The target was a C1 family peptidase from Actinomycetes, a member of the papain-like group, and this sequence may be just one domain of it: MKHDGVEDPLEEALAQLRPVILVVEVTDQFHWPNGDGIVAVPDVRATVGGYHAVTCVGAANHPVHGRLLLIKNSWGTEWGLGGYCWLPVDYLEGFAVQAAIIDVVSES

The starting binder was an antibody Fv: VH: EVQLQQSGTVLARPGASVKMSCEASGYTYTYPVFHWVKQRPGQGLEWIGAIYSLNDYTSYIQKFKGKAKLTAVTSTTSVYMELSSLTNEDSAVYYCTLGVFPTGDTYWGQGTLVTVSA VL: EIVLTQSPVTLSVTPGDSVSLSCRASRDVDIYLHWFQQTSHESPRLLIKYASILASGIPSRFSGSGSGTDFTLSINSVETEDFGMYFCQQSNAKPYTFGGGTKLEIK

Computed backbone of the complex, before any changes:
Amino acid sequence: MKHDGVEDPLEEALAQLRPVILVVEVTDQFHWPNGDGIVAVPDVRATVGGYHAVTCVGAANHPVHGRLLLIKNSWGTEWGLGGYCWLPVDYLEGFAVQAAIIDVVSES
Amino acid sequence: EVQLQQSGTVLARPGASVKMSCEASGYTYTYPVFHWVKQRPGQGLEWIGAIYSLNDYTSYIQKFKGKAKLTAVTSTTSVYMELSSLTNEDSAVYYCTLGVFPTGDTYWGQGTLVTVSA
Amino acid sequence: EIVLTQSPVTLSVTPGDSVSLSCRASRDVDIYLHWFQQTSHESPRLLIKYASILASGIPSRFSGSGSGTDFTLSINSVETEDFGMYFCQQSNAKPYTFGGGTKLEIK
Repeated sequence: MKHDGVEDPLEEALAQLRPVILVVEVTDQFHWPNGDGIVAVPDVRATVGGYHAVTCVGAANHPVHGRLLLIKNSWGTEWGLGGYCWLPVDYLEGFAVQAAIIDVVSES
Repeated sequence: EVQLQQSGTVLARPGASVKMSCEASGYTYTYPVFHWVKQRPGQGLEWIGAIYSLNDYTSYIQKFKGKAKLTAVTSTTSVYMELSSLTNEDSAVYYCTLGVFPTGDTYWGQGTLVTVSA
Repeated sequence: EIVLTQSPVTLSVTPGDSVSLSCRASRDVDIYLHWFQQTSHESPRLLIKYASILASGIPSRFSGSGSGTDFTLSINSVETEDFGMYFCQQSNAKPYTFGGGTKLEIK
């Protein structure tokens, strides 16, 4: 039986439209989402770029990459898709260190 | 079933501007991306740009920066493209398309014919 | 900007023939290469997404292969409705770009 780790609580929070804070390792791939806004999963852990907190605000299924998370970043609108990217769940399995469900987005 | 309905044929004079519309129906996607594509005979298909309804982010090919302006209305499923400073080179069919991210399915409108003549 | 080069420019065949159309990218586009068909004066339609995935409602005689810079659209046993223009398009880098097209015509 596989342990699902943080993914099940993350999906439950998203189904309830609650954003989730993720702390991820910053890789070259994270710096450069592709034209569809997708972040590639690194083949190897070659460079440690530090850790960065981002907000997961949605999810969708990709026919090649499987489950993707919609990520809102704080690096301005020239990064990704106007400041957003699609992060594969496989990236979380290798390069995420924390998730925290924030129940309250009480500000607009 | 997804359908995209575009506004009708435009006859315009050089130097004018035109604003055309695209209305999508029959979809429930949260994060639609609308693209605009130009087609002149002999040049095939030319991507103009996209507008992301999530945040109204727009992206254009360099040739159309300052020439095309994409807008969306969040209370409807309508997107618009305005072409300014029209020349004969702007005479073409203009398609809107809806990209269903992330599945990759793509739907096309029927096209809007723009004819620029003196 | 990524340039997509399609070859041949024109391909003349008899119905029943099997054909392959090429799309070559000037830079790596991974699997983010899509194929569209345009017959008559109609709007284009999606045939293949993400290099090799058949779009909904497209006959199984169409298939796609490749990754990186070299891509192929194959039609097994061309039917009369298949004649027209074929375009590749990449979404790996902004701006998105189309190839110049391949015309499939009756011999």

Numbering ran sequentially along each chain. Binder residues carry a VH or VL label here, and unlabelled ones belong to the target. The site combined a largely hydrophobic strand surface, including Ala60, Leu68, Leu70, Tyr84 and Trp86, with loops around Asp36, His62 and Leu81. All structures and outcomes were computed predictions, and none was confirmed by experiment.

The first mutant had phenylalanine in place of VH Asn55 and asparagine in place of VH Tyr57, both in CDR-H2. The old asparagine had hydrogen-bonded to the backbone of Leu81 and Gly82 and touched Tyr84, while the tyrosine lay against Leu81 and Gly82. Binding was expected to be about the same, so the starting design remained the incumbent, the best so far. The phenylalanine rested on Leu81 and Tyr84, perhaps offsetting the lost bonds, and the new asparagine kept only Gly82.

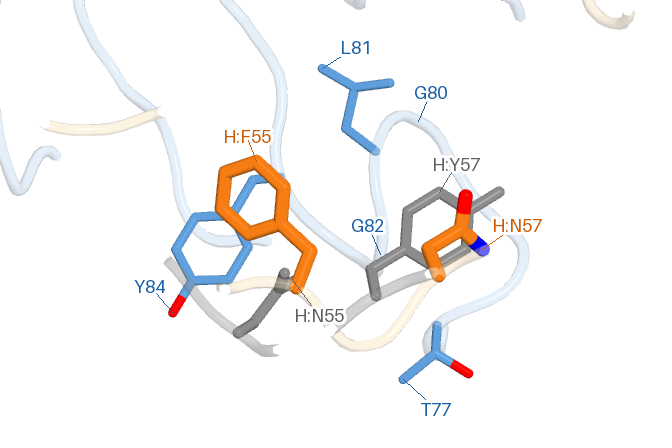
Phenylalanine at VH 55 and asparagine at VH 57 near Leu81, Gly82 and Tyr84, with old side chains gray, new ones orange and target residues blue. Dashes in these pictures mark polar contacts in a single prediction; a bond that most other predictions lack is treated as absent in the text.

Next came glutamate in place of VH Tyr57, isoleucine in place of VH Thr103, alanine in place of VL Lys94 and serine in place of VL Tyr96. The threonine had grazed Asn61 and Pro63, the lysine had touched Gly35, and VL Tyr96 had hydrogen-bonded to Gly35 and Asp36. This mutant was expected to be neither stronger nor weaker. The glutamate met Thr77 and Gly82, while the serine made no lasting contact, suggesting that VL Tyr96's bonds were dispensable.

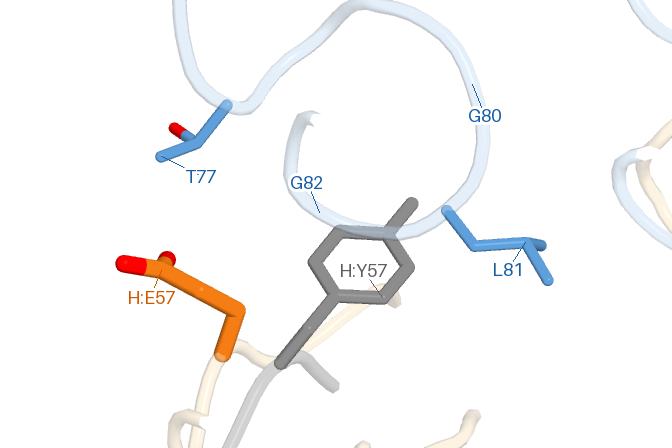
Glutamate at VH 57 with Thr77, Leu81 and Gly82.

The third mutant put leucine in place of both VH Tyr31, which had leaned on Leu70 and Trp86, and VH Pro102, which had nestled against Ala60, His62 and Leu68. A weaker binder was expected. The first leucine only brushed Leu70, and the second touched Asn61 instead of the proline's partners. Thinner coverage of the hydrophobic strands was a plausible cause.

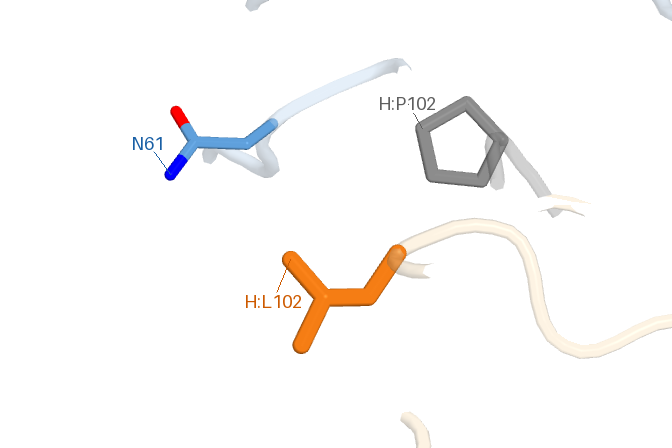
Leucine at VH 102 beside Asn61, with the old binder overlaid on the new pose.

The CDR1 loops then received phenylalanine in place of VH Tyr31, tyrosine in place of VH Pro32, methionine in place of VH Phe34 and asparagine in place of VL Ile31. Only the old tyrosine, on Leu70 and Trp86, and the isoleucine, on Val64, had made steady contact. The mutant was expected to bind more weakly. Both of those contacts became glancing, and lost nonpolar packing may have outweighed new hydrogen bonds elsewhere to Glu78 and Asn34.

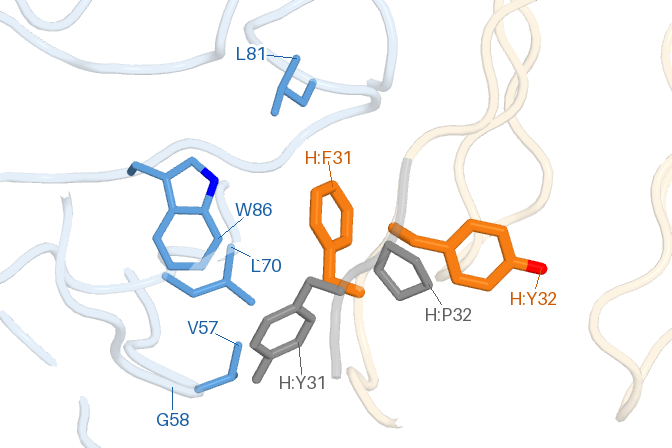
Phenylalanine at VH 31 and tyrosine at VH 32, with Leu70, Leu81 and Trp86.

The fifth mutant combined threonine in place of VH Leu54, isoleucine in place of VH Phe101, leucine in place of VH Pro102 and asparagine in place of VL Ser91. The old leucine had touched Leu70 and Tyr84, the phenylalanine Asp36, Ile38 and Trp86, and the proline Ala60, His62 and Leu68. The serine had hydrogen-bonded to Asp36. The expectation was a far weaker binder. No reliable pose emerged, so the cause could not be located.

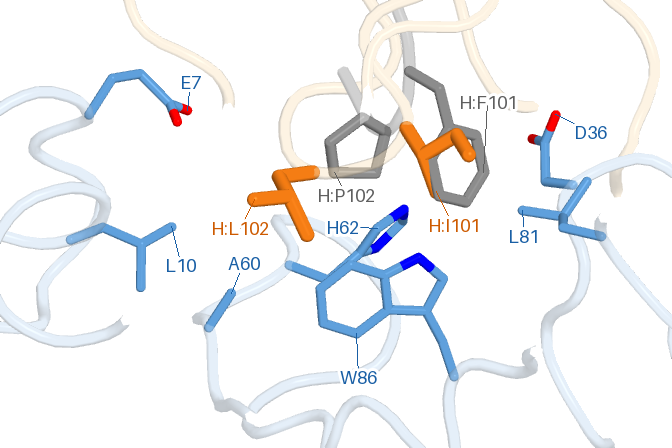
Leucine at VH 102 and isoleucine at VH 101, with Asp36, Ala60, His62 and Trp86.

Histidine in place of VH Asn55, the partner of the Leu81 and Gly82 backbone, was paired with leucine in place of VL Tyr32, which had touched Asn34 and Ile38 and hydrogen-bonded to His65. This one was also expected to be a much weaker binder, and its placement was uncertain. Since VH 55 had already tolerated a ring, suspicion fell on losing the tyrosine.

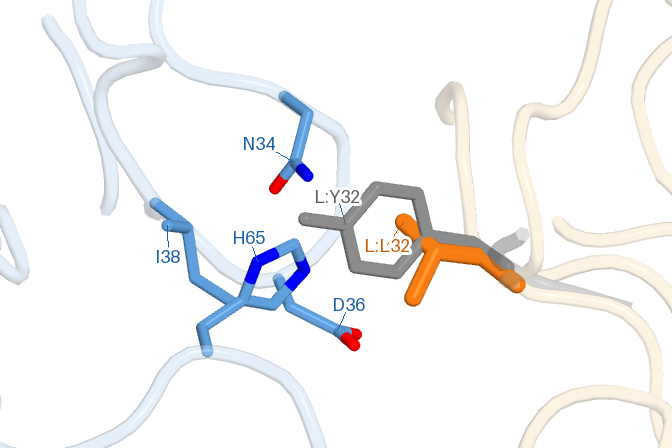
Leucine at VL 32 with Asn34, Ile38 and His65.

The seventh mutant carried tryptophan in place of VH Phe101, from beside Asp36, Ile38 and Trp86, and phenylalanine in place of VL Tyr50, which had hydrogen-bonded to His62 and lain along His62, Pro63 and Val64. Expected binding hardly moved. The tryptophan kept only Asp36, while the new phenylalanine retained the packing without the bond. At VL 50, the ring seemed to matter more than the hydroxyl.

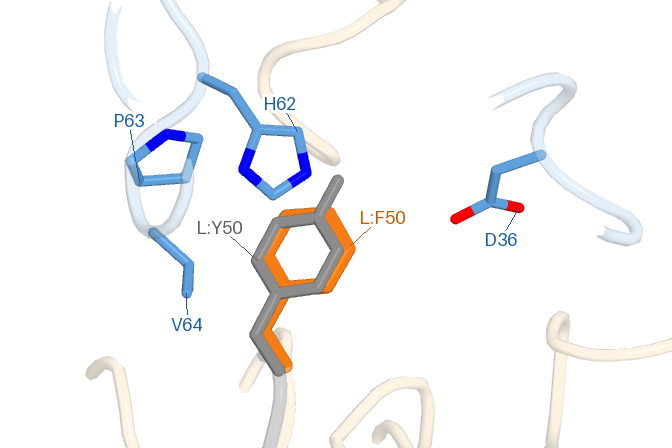
Phenylalanine at VL 50 with His62, Pro63 and Val64.

Then came phenylalanine in place of VH Tyr31, methionine in place of VH Thr103, tryptophan in place of VL Tyr32 and aspartate in place of VL Tyr96. The tyrosines had engaged, respectively, Leu70 and Trp86; Asn34, Ile38 and His65; and Gly35 and Asp36. The threonine had been peripheral. Far weaker binding was expected, with no trustworthy pose. An aspartate near Asp36 could have been repelled, and tryptophan could not reproduce a tyrosine hydroxyl, but neither explanation was tested alone.

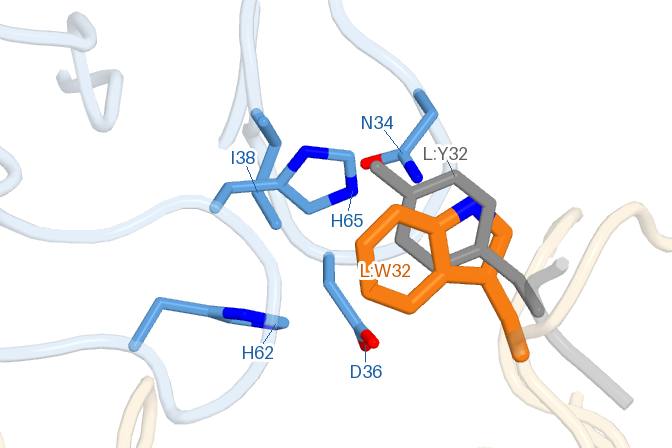
Tryptophan at VL 32 with Asn34, Ile38 and His65.

The ninth mutant had phenylalanine in place of VH Leu54, tyrosine in place of VH Phe101, tryptophan in place of VL Tyr50 and isoleucine in place of VL Tyr96. In order, the old residues had met Leu70 and Tyr84; Asp36, Ile38 and Trp86; His62 through Val64; and Gly35 and Asp36. It was expected to be a weaker binder. The phenylalanine added Leu81, and the tyrosine bonded to Asp36 but left Ile38 and Trp86. The tryptophan lost Val64 and the His62 bond, and the isoleucine disengaged. Together, the losses apparently outweighed the gains.

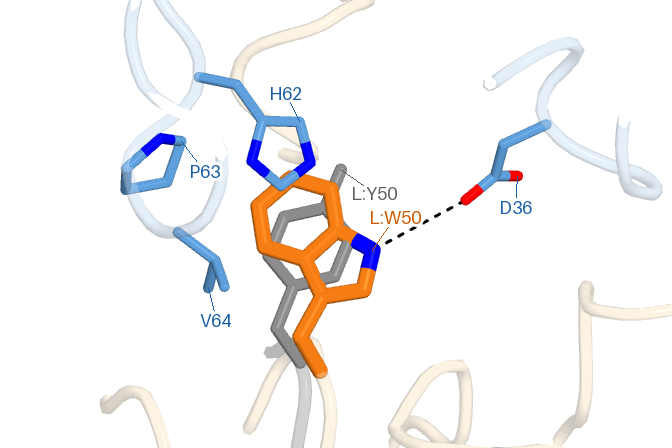
Tryptophan at VL 50 with His62, Pro63 and Val64.

Another mutant brought tryptophan in place of VH Tyr31, asparagine in place of VH Tyr52, serine in place of VH Asn55 and aspartate in place of VH Phe101. Between them, the originals had covered Leu70, Leu81, Tyr84, Trp86, Asp36 and Ile38. The result was expected to be a far weaker binder, and it could not be placed with confidence. A negative charge between Asp36 and hydrophobic residues was one possible cause.

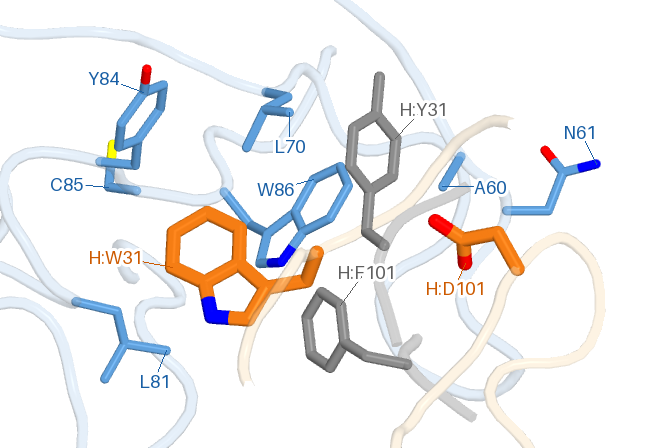
Tryptophan at VH 31 and aspartate at VH 101, with Ala60, Leu70 and Trp86.

The eleventh used histidine in place of VH Tyr52, a neighbor of Leu81, and glutamine in place of VL Tyr96, which had bonded to Gly35 and Asp36. No real change in binding was expected. The histidine still lay on Leu81, so a smaller ring seemed sufficient. The glutamine made no steady contact, again implying that VL Tyr96 was not essential.

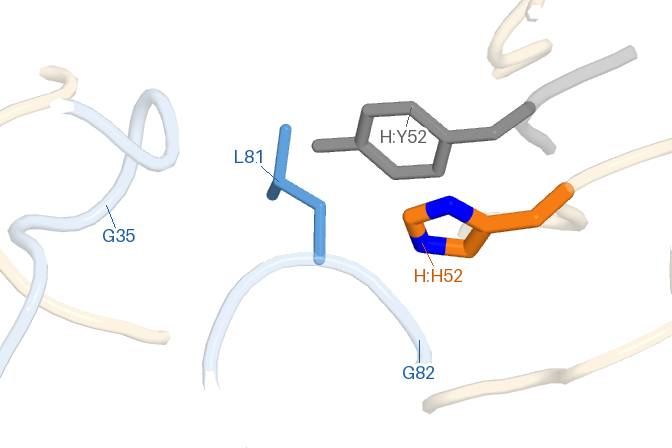
Histidine at VH 52 with Leu81 and Gly82.

Phenylalanine in place of VH Tyr31, over Leu70 and Trp86, then joined glycine in place of both VL Ser91 and VL Asn92, and phenylalanine in place of VL Tyr96. These CDR-L3 residues had hydrogen-bonded to the loop from Asn34 to Asp36. Here the expectation was a weaker binder. Both phenylalanines kept their packing, but of those bonds only the backbone link from VL 92 to Gly35 survived. The glycines probably loosened the grip by removing polar side chains and adding flexibility.

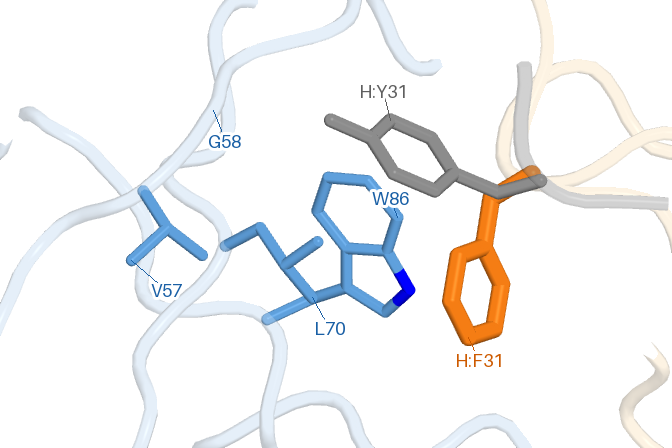
Phenylalanine at VH 31 with Leu70 and Trp86.

The thirteenth mutant had arginine in place of VH Asn55, which had bonded to Leu81 and Gly82, and asparagine in place of VL Ile31, which had rested on Val64. It too was expected to bind more weakly. The arginine kept only Tyr84, and the new asparagine merely skimmed Val64 and His65. Unlike the earlier phenylalanine, arginine offered no packing on Leu81 in exchange for the bonds, though either swap could have been responsible.

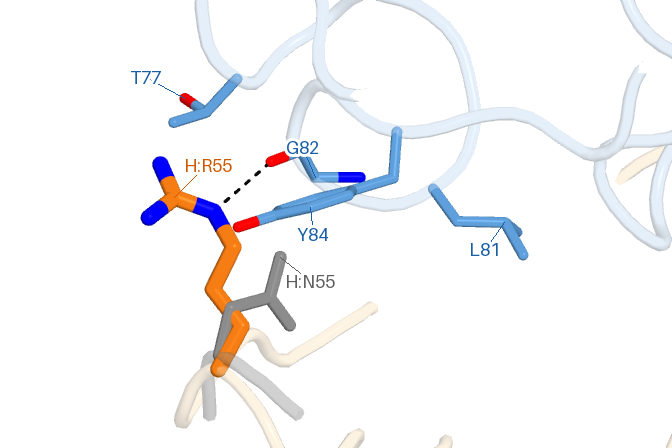
Arginine at VH 55 with Leu81, Gly82 and Tyr84.

In CDR-H3, leucine in place of VH Phe101 came with alanine in place of VH Pro102. The ring had sat against Asp36, Ile38 and Trp86, and the proline against Ala60, His62 and Leu68. This mutant was expected to be a stronger binder and became the incumbent. The leucine kept Trp86 and took over His62 and Leu68, while the alanine formed a backbone hydrogen bond with Asn61. Proline lacks an amide hydrogen and restricts the chain, so removing it may have let the loop resettle. It had also been removed in weaker mutants, however, so the credit went to the pair.

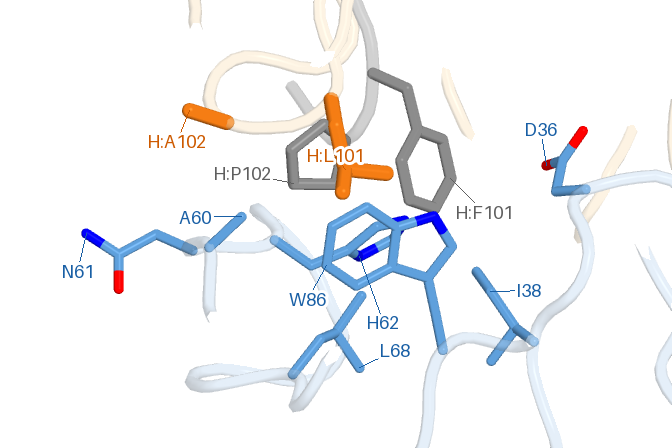
Leucine at VH 101 and alanine at VH 102, with Asn61, His62, Leu68 and Trp86.

Onto that design went histidine in place of VH Tyr57, serine in place of VH Ala102, leucine in place of VL Ile31 and phenylalanine in place of VL Tyr32. The originals had engaged, in order, Leu81 and Gly82; Asn61; Val64; and Asn34 and His65. A much weaker binder was expected. The histidine kept its contacts, but the serine lost the Asn61 bond and the leucine scarcely reached Val64. The phenylalanine touched Ile38 and His65 without hydrogen bonding. Every replacement of VL Tyr32 had accompanied a large drop, which hinted that its hydroxyl mattered.

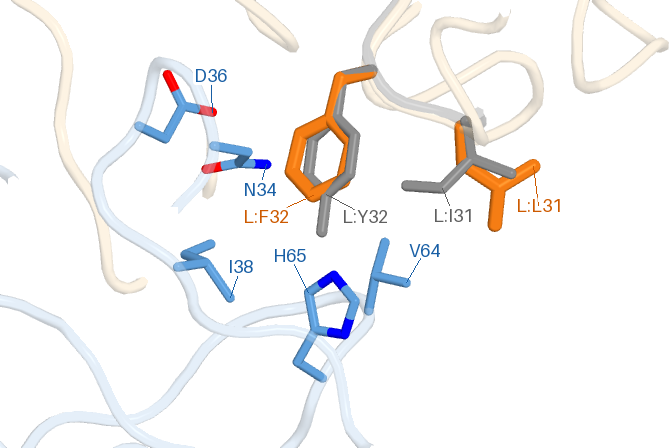
Phenylalanine at VL 32 and leucine at VL 31, with Ile38, Val64 and His65.

The sixteenth mutant had tryptophan in place of VH Tyr52, isoleucine in place of VH Leu54, glutamate in place of VH Ala102 and leucine in place of VL Lys94. The tyrosine had touched Leu81, and the old leucine Leu70 and Tyr84. The alanine had bonded to Asn61, and the lysine to Gly35. Expected to be a stronger binder, it took over as the incumbent. The tryptophan stayed on Leu81, the isoleucine added Leu81 to its partners, and VL Ser91 gained a backbone bond to Gly35. The glutamate and new leucine made only faint contact, so the Asn61 bond appeared unnecessary. Fuller burial of Leu81 may have helped, though no swap was isolated.

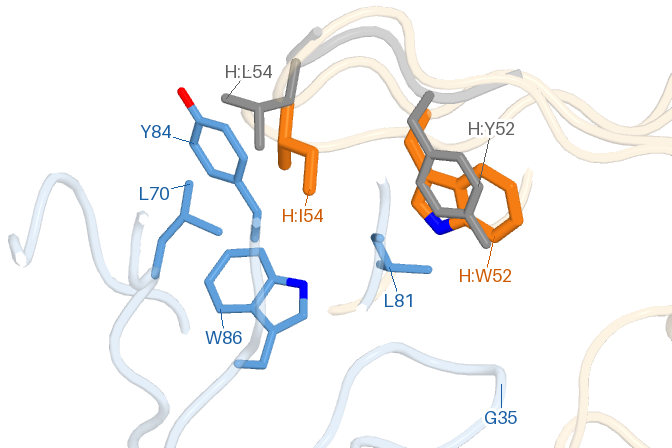
Isoleucine at VH 54 and tryptophan at VH 52, with Leu70, Leu81 and Tyr84.

Isoleucine in place of VL Val29, which had no steady contact, was then tried with leucine in place of VL Ile53, which had just brushed Val64. Binding was expected to be much the same, and the incumbent stayed. The new isoleucine remained out of contact and the leucine grazed Pro63 and Val64, as suited conservative swaps at the rim, although VL Asn92 lost its bond to Asn34.

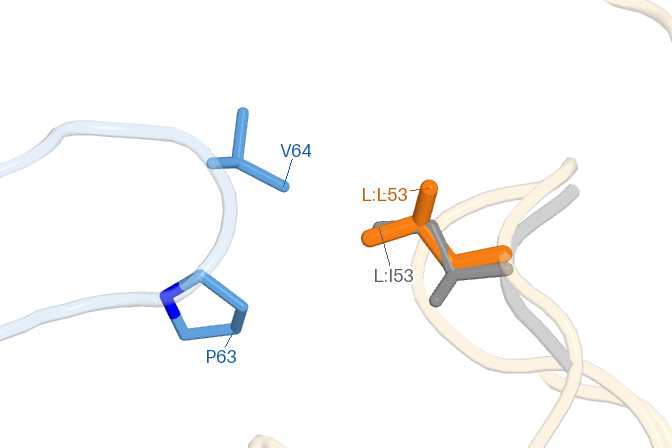
Leucine at VL 53 with Pro63 and Val64.

The best design was therefore the sixteenth mutant, carrying VH Trp52, VH Ile54, VH Leu101, VH Glu102 and VL Leu94. It had a confidently predicted interface and was expected to be a far stronger binder than the start: VH: EVQLQQSGTVLARPGASVKMSCEASGYTYTYPVFHWVKQRPGQGLEWIGAIWSINDYTSYIQKFKGKAKLTAVTSTTSVYMELSSLTNEDSAVYYCTLGVLETGDTYWGQGTLVTVSA VL: EIVLTQSPVTLSVTPGDSVSLSCRASRDVDIYLHWFQQTSHESPRLLIKYASILASGIPSRFSGSGSGTDFTLSINSVETEDFGMYFCQQSNALPYTFGGGTKLEIK

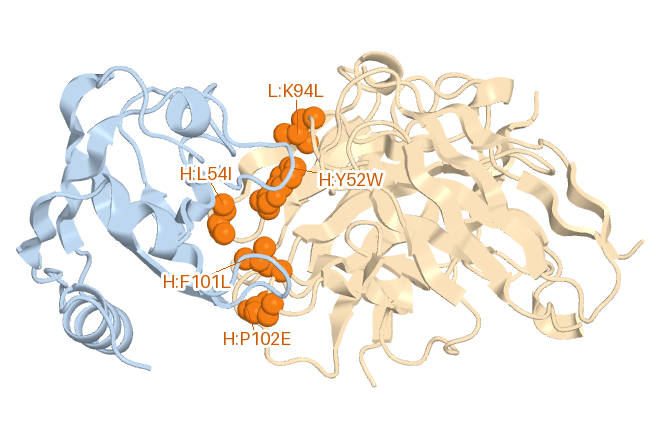
The final complex, with the target pale blue, the binder pale orange and side chains that differ from the start as orange spheres.

What did this target want? With the caution that swaps always came in groups, the predictions favored hydrophobic cover from VH: tyrosine at VH 31 over Leu70 and Trp86, leucine at VH 101 against His62, Leu68 and Trp86, and a ring at VH 52 with isoleucine at VH 54 around Leu81. VH 55 did well with either backbone hydrogen bonds or aromatic packing there. From VL, they favored tyrosine at VL 32 bonding to His65, isoleucine at VL 31 on Val64, tyrosine or phenylalanine at VL 50, and serine and asparagine at VL 91 and VL 92 holding the Asp36 loop.

VH 57, VL 94 and VL 96 allowed more freedom, and VH 102 accepted alanine or glutamate alongside VH Leu101. The predictions argued against replacing VH Tyr31, VL Ile31 or VL Tyr32, stripping CDR-L3 of its polar side chains, or putting aspartate near the target's Asp36.